Side-chain replacements in a nanobody against a DndE family protein

Target, a DndE family protein from Erysipelotrichales: MVQRIKISNKATDYLDKMQNKLHLSSKAAILRICISLSLNDSTLLNGTFLYDNNNGFDISLDTLFGDYSVFFEGLIKNHYKKEMTDKEYVEQVIGHIERGIVILYGEFATTNTTHELIKRLVDDYR

Starting nanobody, numbered sequentially: QVQLQESGGGLVQAGGSLRLSCAASGRTDDTFLMGWFRQAPGKEREFVAAVNVSYGRTYNADSVKGRFTISRDNAKNTVSLQMNSLKPEDTAVYYCAALGFDGTGIEDVEYWGQGTQVTVSS

Predicted structure:
């Protein structure tokens, strides 16, 4: 069975706004950027980003990660430092999306152009 | 409805420091970012620094990185901007701003303060 996730309505609104301004055809690519930004923060997710009745954007893990699934699985599991059930992994993916969207939208809201945003992300993040 | 009150502006010599403060009152539960914009004479209002009010992540314009530090006081709904190594080009009216979760960028800022003048002399 293909695992699917849903994100919050607020996160969905931010994702839609960013996709339109960035002229990206793929929500999955934006979400992968969000996860990467969240994982750059060494702080573990707090309750604000975990456990929500999410009714927003719905995506399968296969579509979200595509060819990058092994890479993201490794990053998330290394960040957590212990064994992780499939349920725990899915919860971490959703949480890192939610936190990452907050981070990226802040960068988006505080830059004047798409070029400026991309340059900031390339220069300041790996 | 949110009300923003700035304080701490003034005249300072180049190389000096100032600390701006902004207190928010009223209903703030929809506020995503609080921060500072500035406008020099004849120029467009530009972003300076902001902080996410729930998560605490800070954002700085490139022109002030390393010199300005934004911080928040959760208990008092207050953000502060510590401005060090001030330059004449930092001379501007500094506006406190609050951006809601449904806003994007300066044009969607929901609440502005009245502004406080910062003047940096040579």
């Amino acid at each position: 069975m293909v695992q699917r996730i849903k994100i919050s309505n607020k996160a969905t609104d931010y994702l839609d706004k960013m996709q339109n301004k960035l002229h990206l055809s793929s929500k999955a690519a934006i979400l992968r950027i969000c996860i990467s930004l969240s994982l750059n923060d060494s702080t573990l997710l707090n309750g604000t980003f975990l456990y929500d009745n999410n009714n927003g954007f719905d995506i399968s893990l296969d579509t979200l990660f595509g060819d990058y699934s092994v890479f993201f699985e490794g990053l998330i599991k290394n960040h957590y430092k212990k064994e992780m059930t499939d349920k725990e992994y899915v919860e971490q993916v959703i949480g890192h999306i939610e936190r990452g969207i907050v981070i990226l939208y802040g960068e988006f809201a505080t830059t004047n152009t798409t070029h400026e945003l991309i340059k900031r992300l390339v220069d300041d993040y790996r | 409805q949110v009300q923003l009150q700035e304080s701490g502006g003034g005249l300072v010599q180049a190389g000096g420091s100032l600390r701006l403060s902004c207190a928010a009152s009223g209903r703030t539960d929809d506020t995503f970012l609080m921060g500072w914009f500035r406008q020099a004479p004849g120029k467009e209002r530009e972003f300076v620094a902001a902080v996410n009010v729930s998560y605490g992540r800070t954002y700085n314009a490139d022109s002030v990185k390393g010199r300005f530090t934004i911080s928040r006081d959760n208990a008092k709904n207050t953000v502060s901007l510590q401005m060090n190594s001030l330059k004449p080009e930092d001379t501007a009216v500094y506006y406190c701003a609050a951006l809601g979760f449904d806003g994007t960028g300066i044009e969607d800022v929901e609440y502005w303060g009245q502004g406080t003048q910062v003047t940096v002399s040579s």

All structures are modelled, so every effect on binding is a prediction, not a measurement.

1. The first candidate combines A50E and R57Y in the binder's CDR2. A50 grazes target T110, while R57 lies against target I103 and Y125, hydrogen-bonding to the latter. Computed binding goes down sharply, and no reliable pose emerges. Glutamate may be too large or too charged for position 50, but either replacement could be responsible. The starting design remains the incumbent.

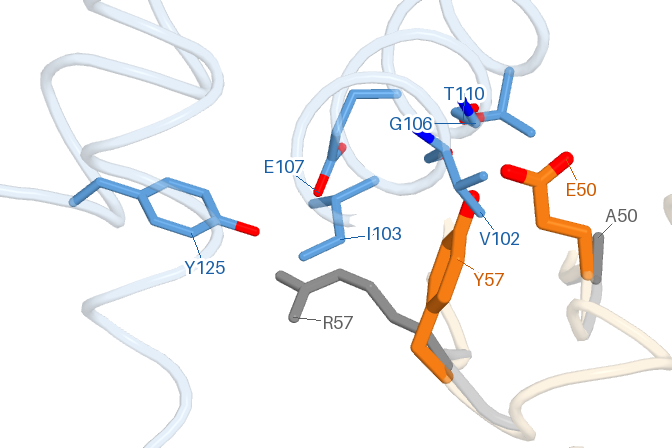
R57Y and A50E overlaid on the earlier pose near target I103, T110 and Y125, with old side chains gray, new ones orange and target residues blue. In every panel, a dashed line is a polar contact in that particular model; only those that persist from model to model count as bonds in the text.

2. A50V is paired with Y59S. A50 has only its marginal contact with target T110, whereas Y59, also in CDR2, hydrogen-bonds to the target's I103 backbone and covers G106, E107 and T110. The pair is predicted to impair binding severely and is dropped. The complex cannot be modelled confidently; serine probably lacks tyrosine's reach, and valine may crowd position 50.

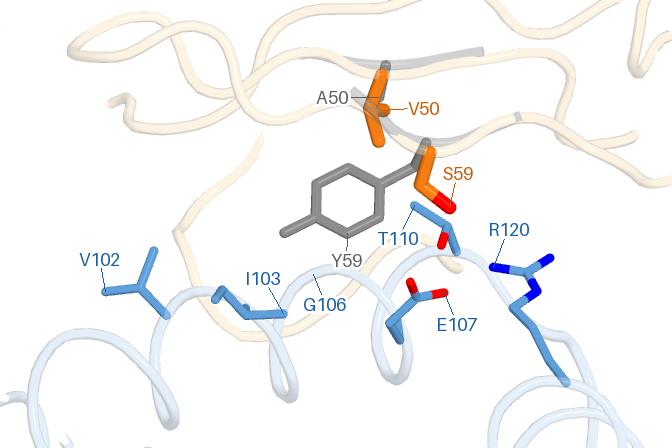
Y59S and A50V overlaid on the earlier pose near target I103, G106, E107 and T110.

3. R57Y now accompanies D102S in CDR3. R57 contacts target I103 and Y125, and D102 brushes target K17. Computed binding goes up substantially, making this the incumbent. Y57 rests on target R99, V102 and I103, a largely nonpolar patch that plausibly suits a ring, and the S102 backbone hydrogen-bonds to target K17. Binder D62, T104 and G105 gain polar contacts with target K119, K21 and A109, respectively, while binder Y55 loses target D41, R99 and I103. Credit cannot be divided, but A50E now looks the likelier problem in candidate 1.

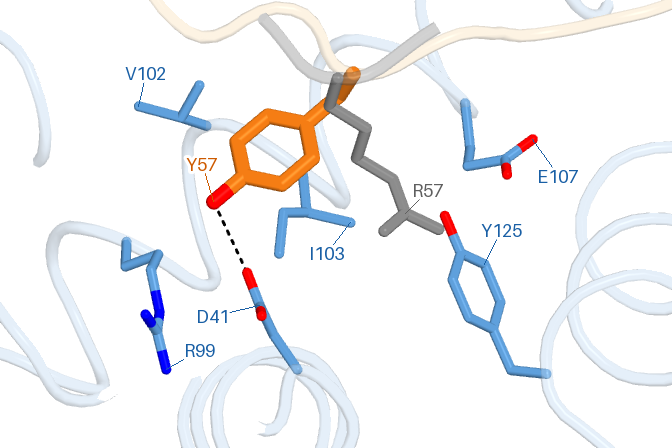
R57Y with target R99, V102, I103 and Y125.

4. S102V and G105V alter two CDR3 residues whose backbones hydrogen-bond to target K17 and A109, respectively. The candidate is expected to hurt binding and is not kept. V105 retains the bond to A109 and adds packing on target T110, but V102 loses K17, and binder T104 loses target K21. Branched side chains may distort the loop.

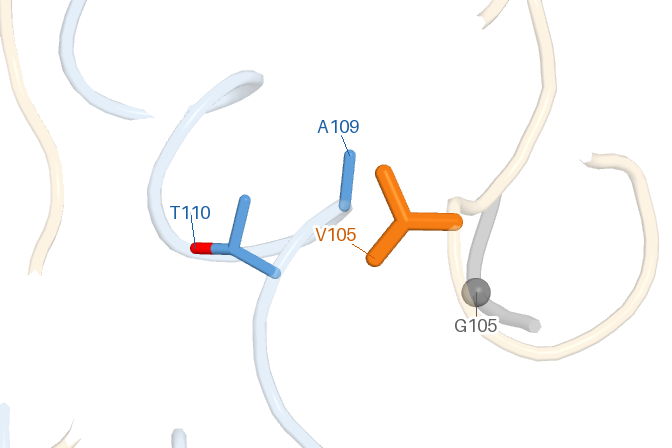
G105V with target A109 and T110.

5. Y55R and G103Y come next. Y55, in CDR2, sits on target T48, F49 and V102; G103, in CDR3, lightly touches target Y105 and A109. Together they are predicted to be harmful, so the incumbent stands. Of the three contacts, R55 keeps only F49. Y103 packs on target A109 and bonds through its backbone to target Y105, but binder G105 loses its bond to A109. Reduced nonpolar coverage or a displaced loop could explain the decline.

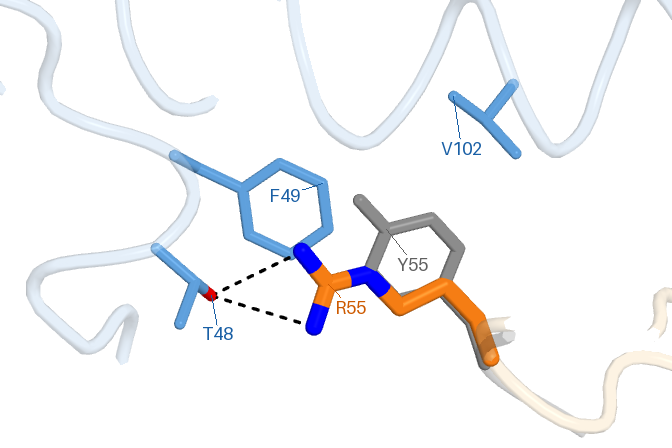
Y55R with target T48, F49 and V102.

6. This candidate carries F101E and E107A in CDR3. F101 leans on target K10 and Y14, while the binder's E107 has no persistent partner. The pair is predicted to improve binding and is carried forward. E101 forms a salt bridge with target K10 and a backbone hydrogen bond to target K17. Binder T104 settles against K17, and binder I106 takes over from G105 in bonding to the target's A109 backbone. An acid plausibly complements these lysines, although A107, still out of contact, may contribute indirectly.

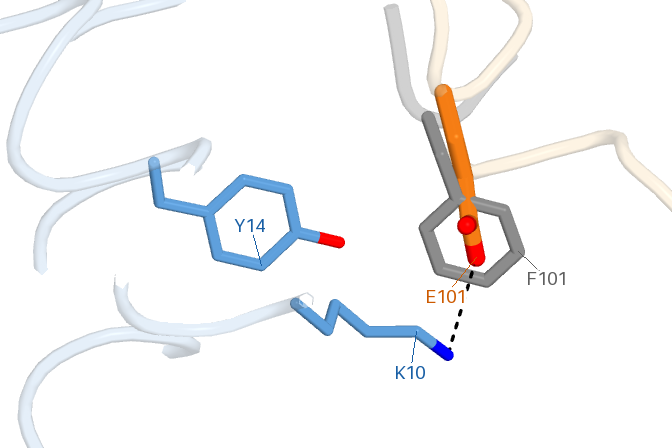
F101E with target K10 and Y14.

7. Y59T and G105R replace the binder tyrosine spanning target I103, G106, E107 and T110, and a glycine that now just grazes target A109. Computed binding goes down steeply; neither is retained. R105 hydrogen-bonds to the target backbone at F108, T111 and N112, but T59 makes only glancing contacts, and binder T104 leaves target K17. The arginine's new bonds apparently cannot compensate for the missing tyrosine.

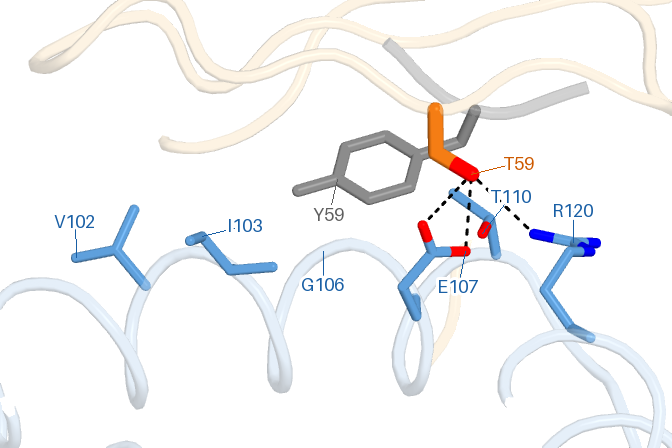
Y59T with target I103, G106, E107 and T110.

8. Y59D and G103D place acids at two hydrogen-bonding positions: Y59 bonds to the target's I103 backbone, and the G103 backbone to target Y105. The candidate is expected to hurt binding greatly and is discarded. No dependable pose is found. Aspartate at 59 would give up the ring's packing and might repel target E107, though G103D may share the blame.

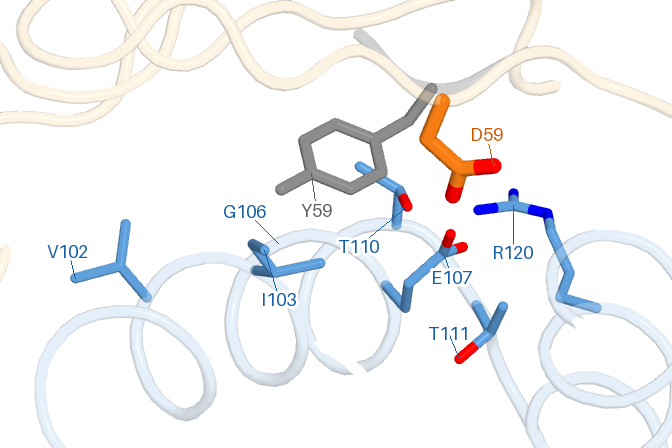
Y59D overlaid on the earlier pose near target I103, G106, E107 and T110.

9. Y57V is combined with G103Y. Y57 covers target V102 and I103, and G103 makes its backbone bond to target Y105. These replacements are predicted to be very harmful, leaving the incumbent in place. V57 reaches only I103, and Y103 packs on target A109 without the bond to Y105. Binder T104 loses target K17, and I106 its bond to target A109, suggesting that CDR3 shifts while CDR2 loses coverage.

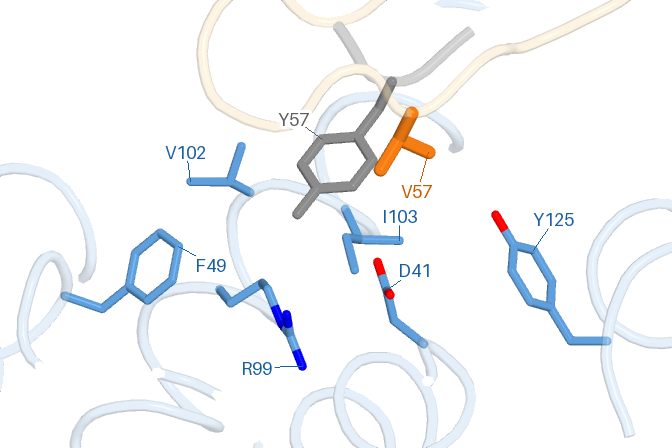
Y57V with target R99, V102 and I103.

10. N52L and Y57L both lie in CDR2, where N52 skims target V102 and Y57 rests on V102 and I103. They are predicted to impair binding markedly and are set aside. L52 adds no contact, L57 holds only I103, and binder F32 loses target G106. As with valine, hydrophobicity alone seems insufficient at 57, where a flat ring spans both target residues.

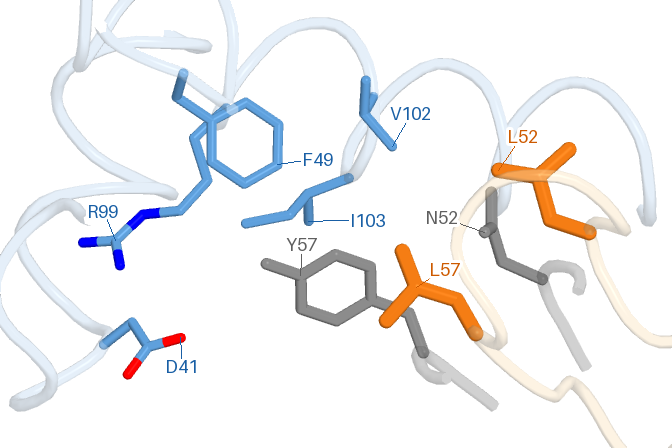
Y57L and N52L with target R99, V102 and I103.

11. Y59K is tested with E101D. Y59 is anchored to the target's I103 backbone and the helix surface beyond, and E101 pairs with target K10. A large loss of binding is predicted, and the incumbent stays. The model gives no trustworthy pose. Lysine probably cannot reproduce the ring's packing, and the shorter aspartate may reach K10 less easily.

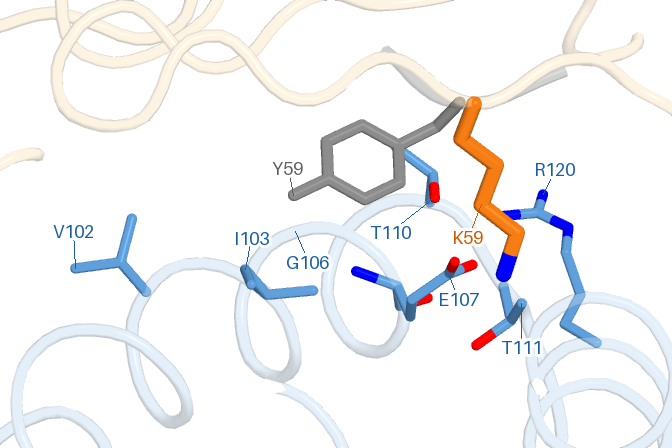
Y59K overlaid on the earlier pose near target I103, G106, E107 and T110.

12. Y57F and S102F affect the ring on target V102 and I103 and the serine whose backbone bonds to target K17. The pair is predicted to be harmless but no better, so it is not adopted. F57 packs on target R99, V102 and I103, suggesting that the hydroxyl is dispensable. F102 meets target D13 and Y14 and bonds through its backbone to target Y105, while binder G103 loses Y105 and T104 loses K17. Gains and losses may roughly cancel.

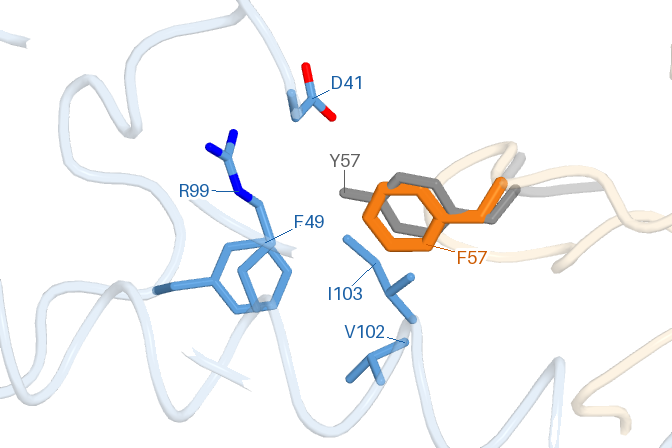
Y57F with target R99, V102 and I103.

13. Y55G and S102T replace the tyrosine on target F49 and V102 and the serine bonded to target K17. Computed binding goes down heavily, and the candidate is dropped. Its placement on the target is uncertain. Glycine removes all side-chain packing at 55, and threonine, branched like the earlier valine, may fit poorly at 102.

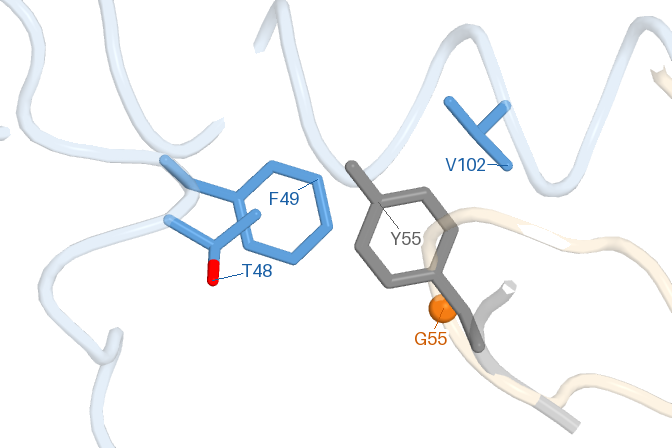
Y55G with target T48, F49 and V102.

14. L33G in CDR1 joins Y55H. L33 makes slight contact with target A109 and T110, and Y55 lies on target F49 and V102. This combination is expected to hurt binding badly and is not kept. Without a confident pose, the cause is unclear: histidine may be too small and polar for the patch, or L33 may support the binder's loops.

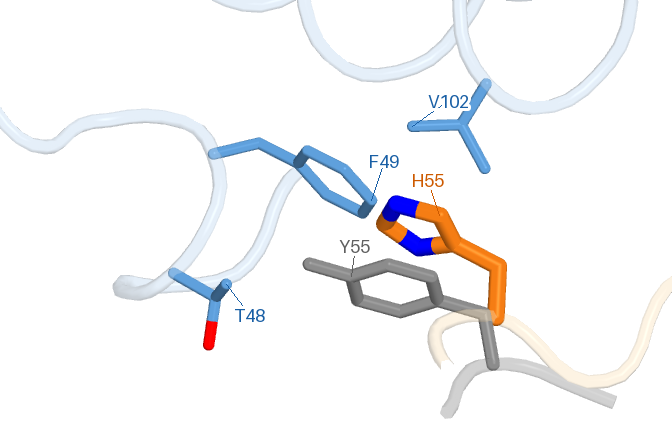
Y55H overlaid on the earlier pose near target T48, F49 and V102.

15. S102D restores the starting aspartate, alongside G105S. The S102 backbone bonds to target K17, and G105 grazes target A109. The pair is predicted to be helpful and becomes the incumbent. D102 keeps the K17 bond and joins E101 in salt-bridging to target K10, despite the nearby like charge of target D13. S105 only brushes target K21, A109, T111 and N112. The added salt bridge is a plausible cause, though its effect is not isolated.

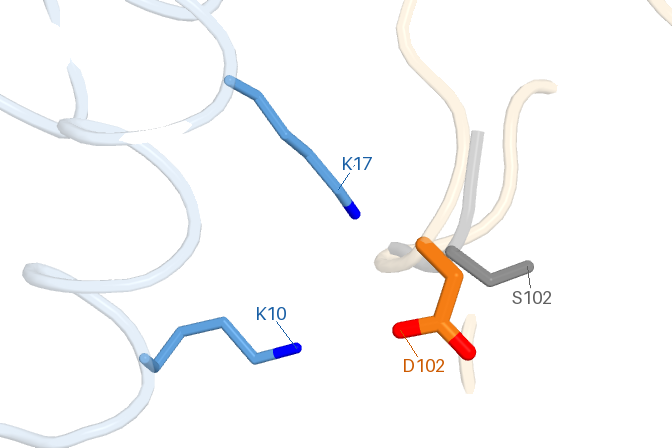
S102D with target K10 and K17.

Candidate 15 is the best overall, with a confidently modelled interface and far better predicted binding than the start. It carries R57Y, F101E, G105S and E107A.

Final sequence: QVQLQESGGGLVQAGGSLRLSCAASGRTDDTFLMGWFRQAPGKEREFVAAVNVSYGYTYNADSVKGRFTISRDNAKNTVSLQMNSLKPEDTAVYYCAALGEDGTSIADVEYWGQGTQVTVSS

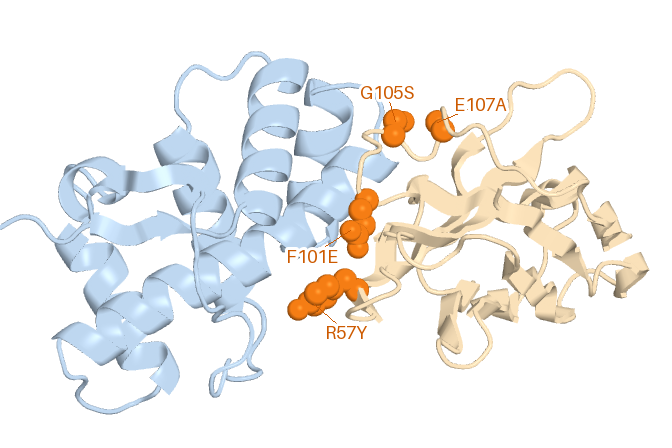
The final complex, with the target pale blue, the binder pale orange and side chains that differ from the start as orange spheres.

The predictions favor aromatic residues in CDR2: tyrosine at 55 on target F49 and V102, tyrosine or phenylalanine at 57 on target V102 and I103, and tyrosine at 59, bonded to the target's I103 backbone. Binder F32 and F47, never varied, extend this surface over target Y14, Y105, G106 and T110, while framework D62 and K65 pair with target K119 and D124. In CDR3, the models favor acids at 101 and 102 facing target K10, glycine at 103, and glycine or serine at 105, preserving backbone bonds to target K17, Y105 and A109.

Because replacements come in pairs, individual preferences remain inferences. The predictions argue against giving up the ring at 57 or the tyrosines at 55 and 59, enlarging A50 or G103, and placing valine or threonine at 102 or valine or arginine at 105.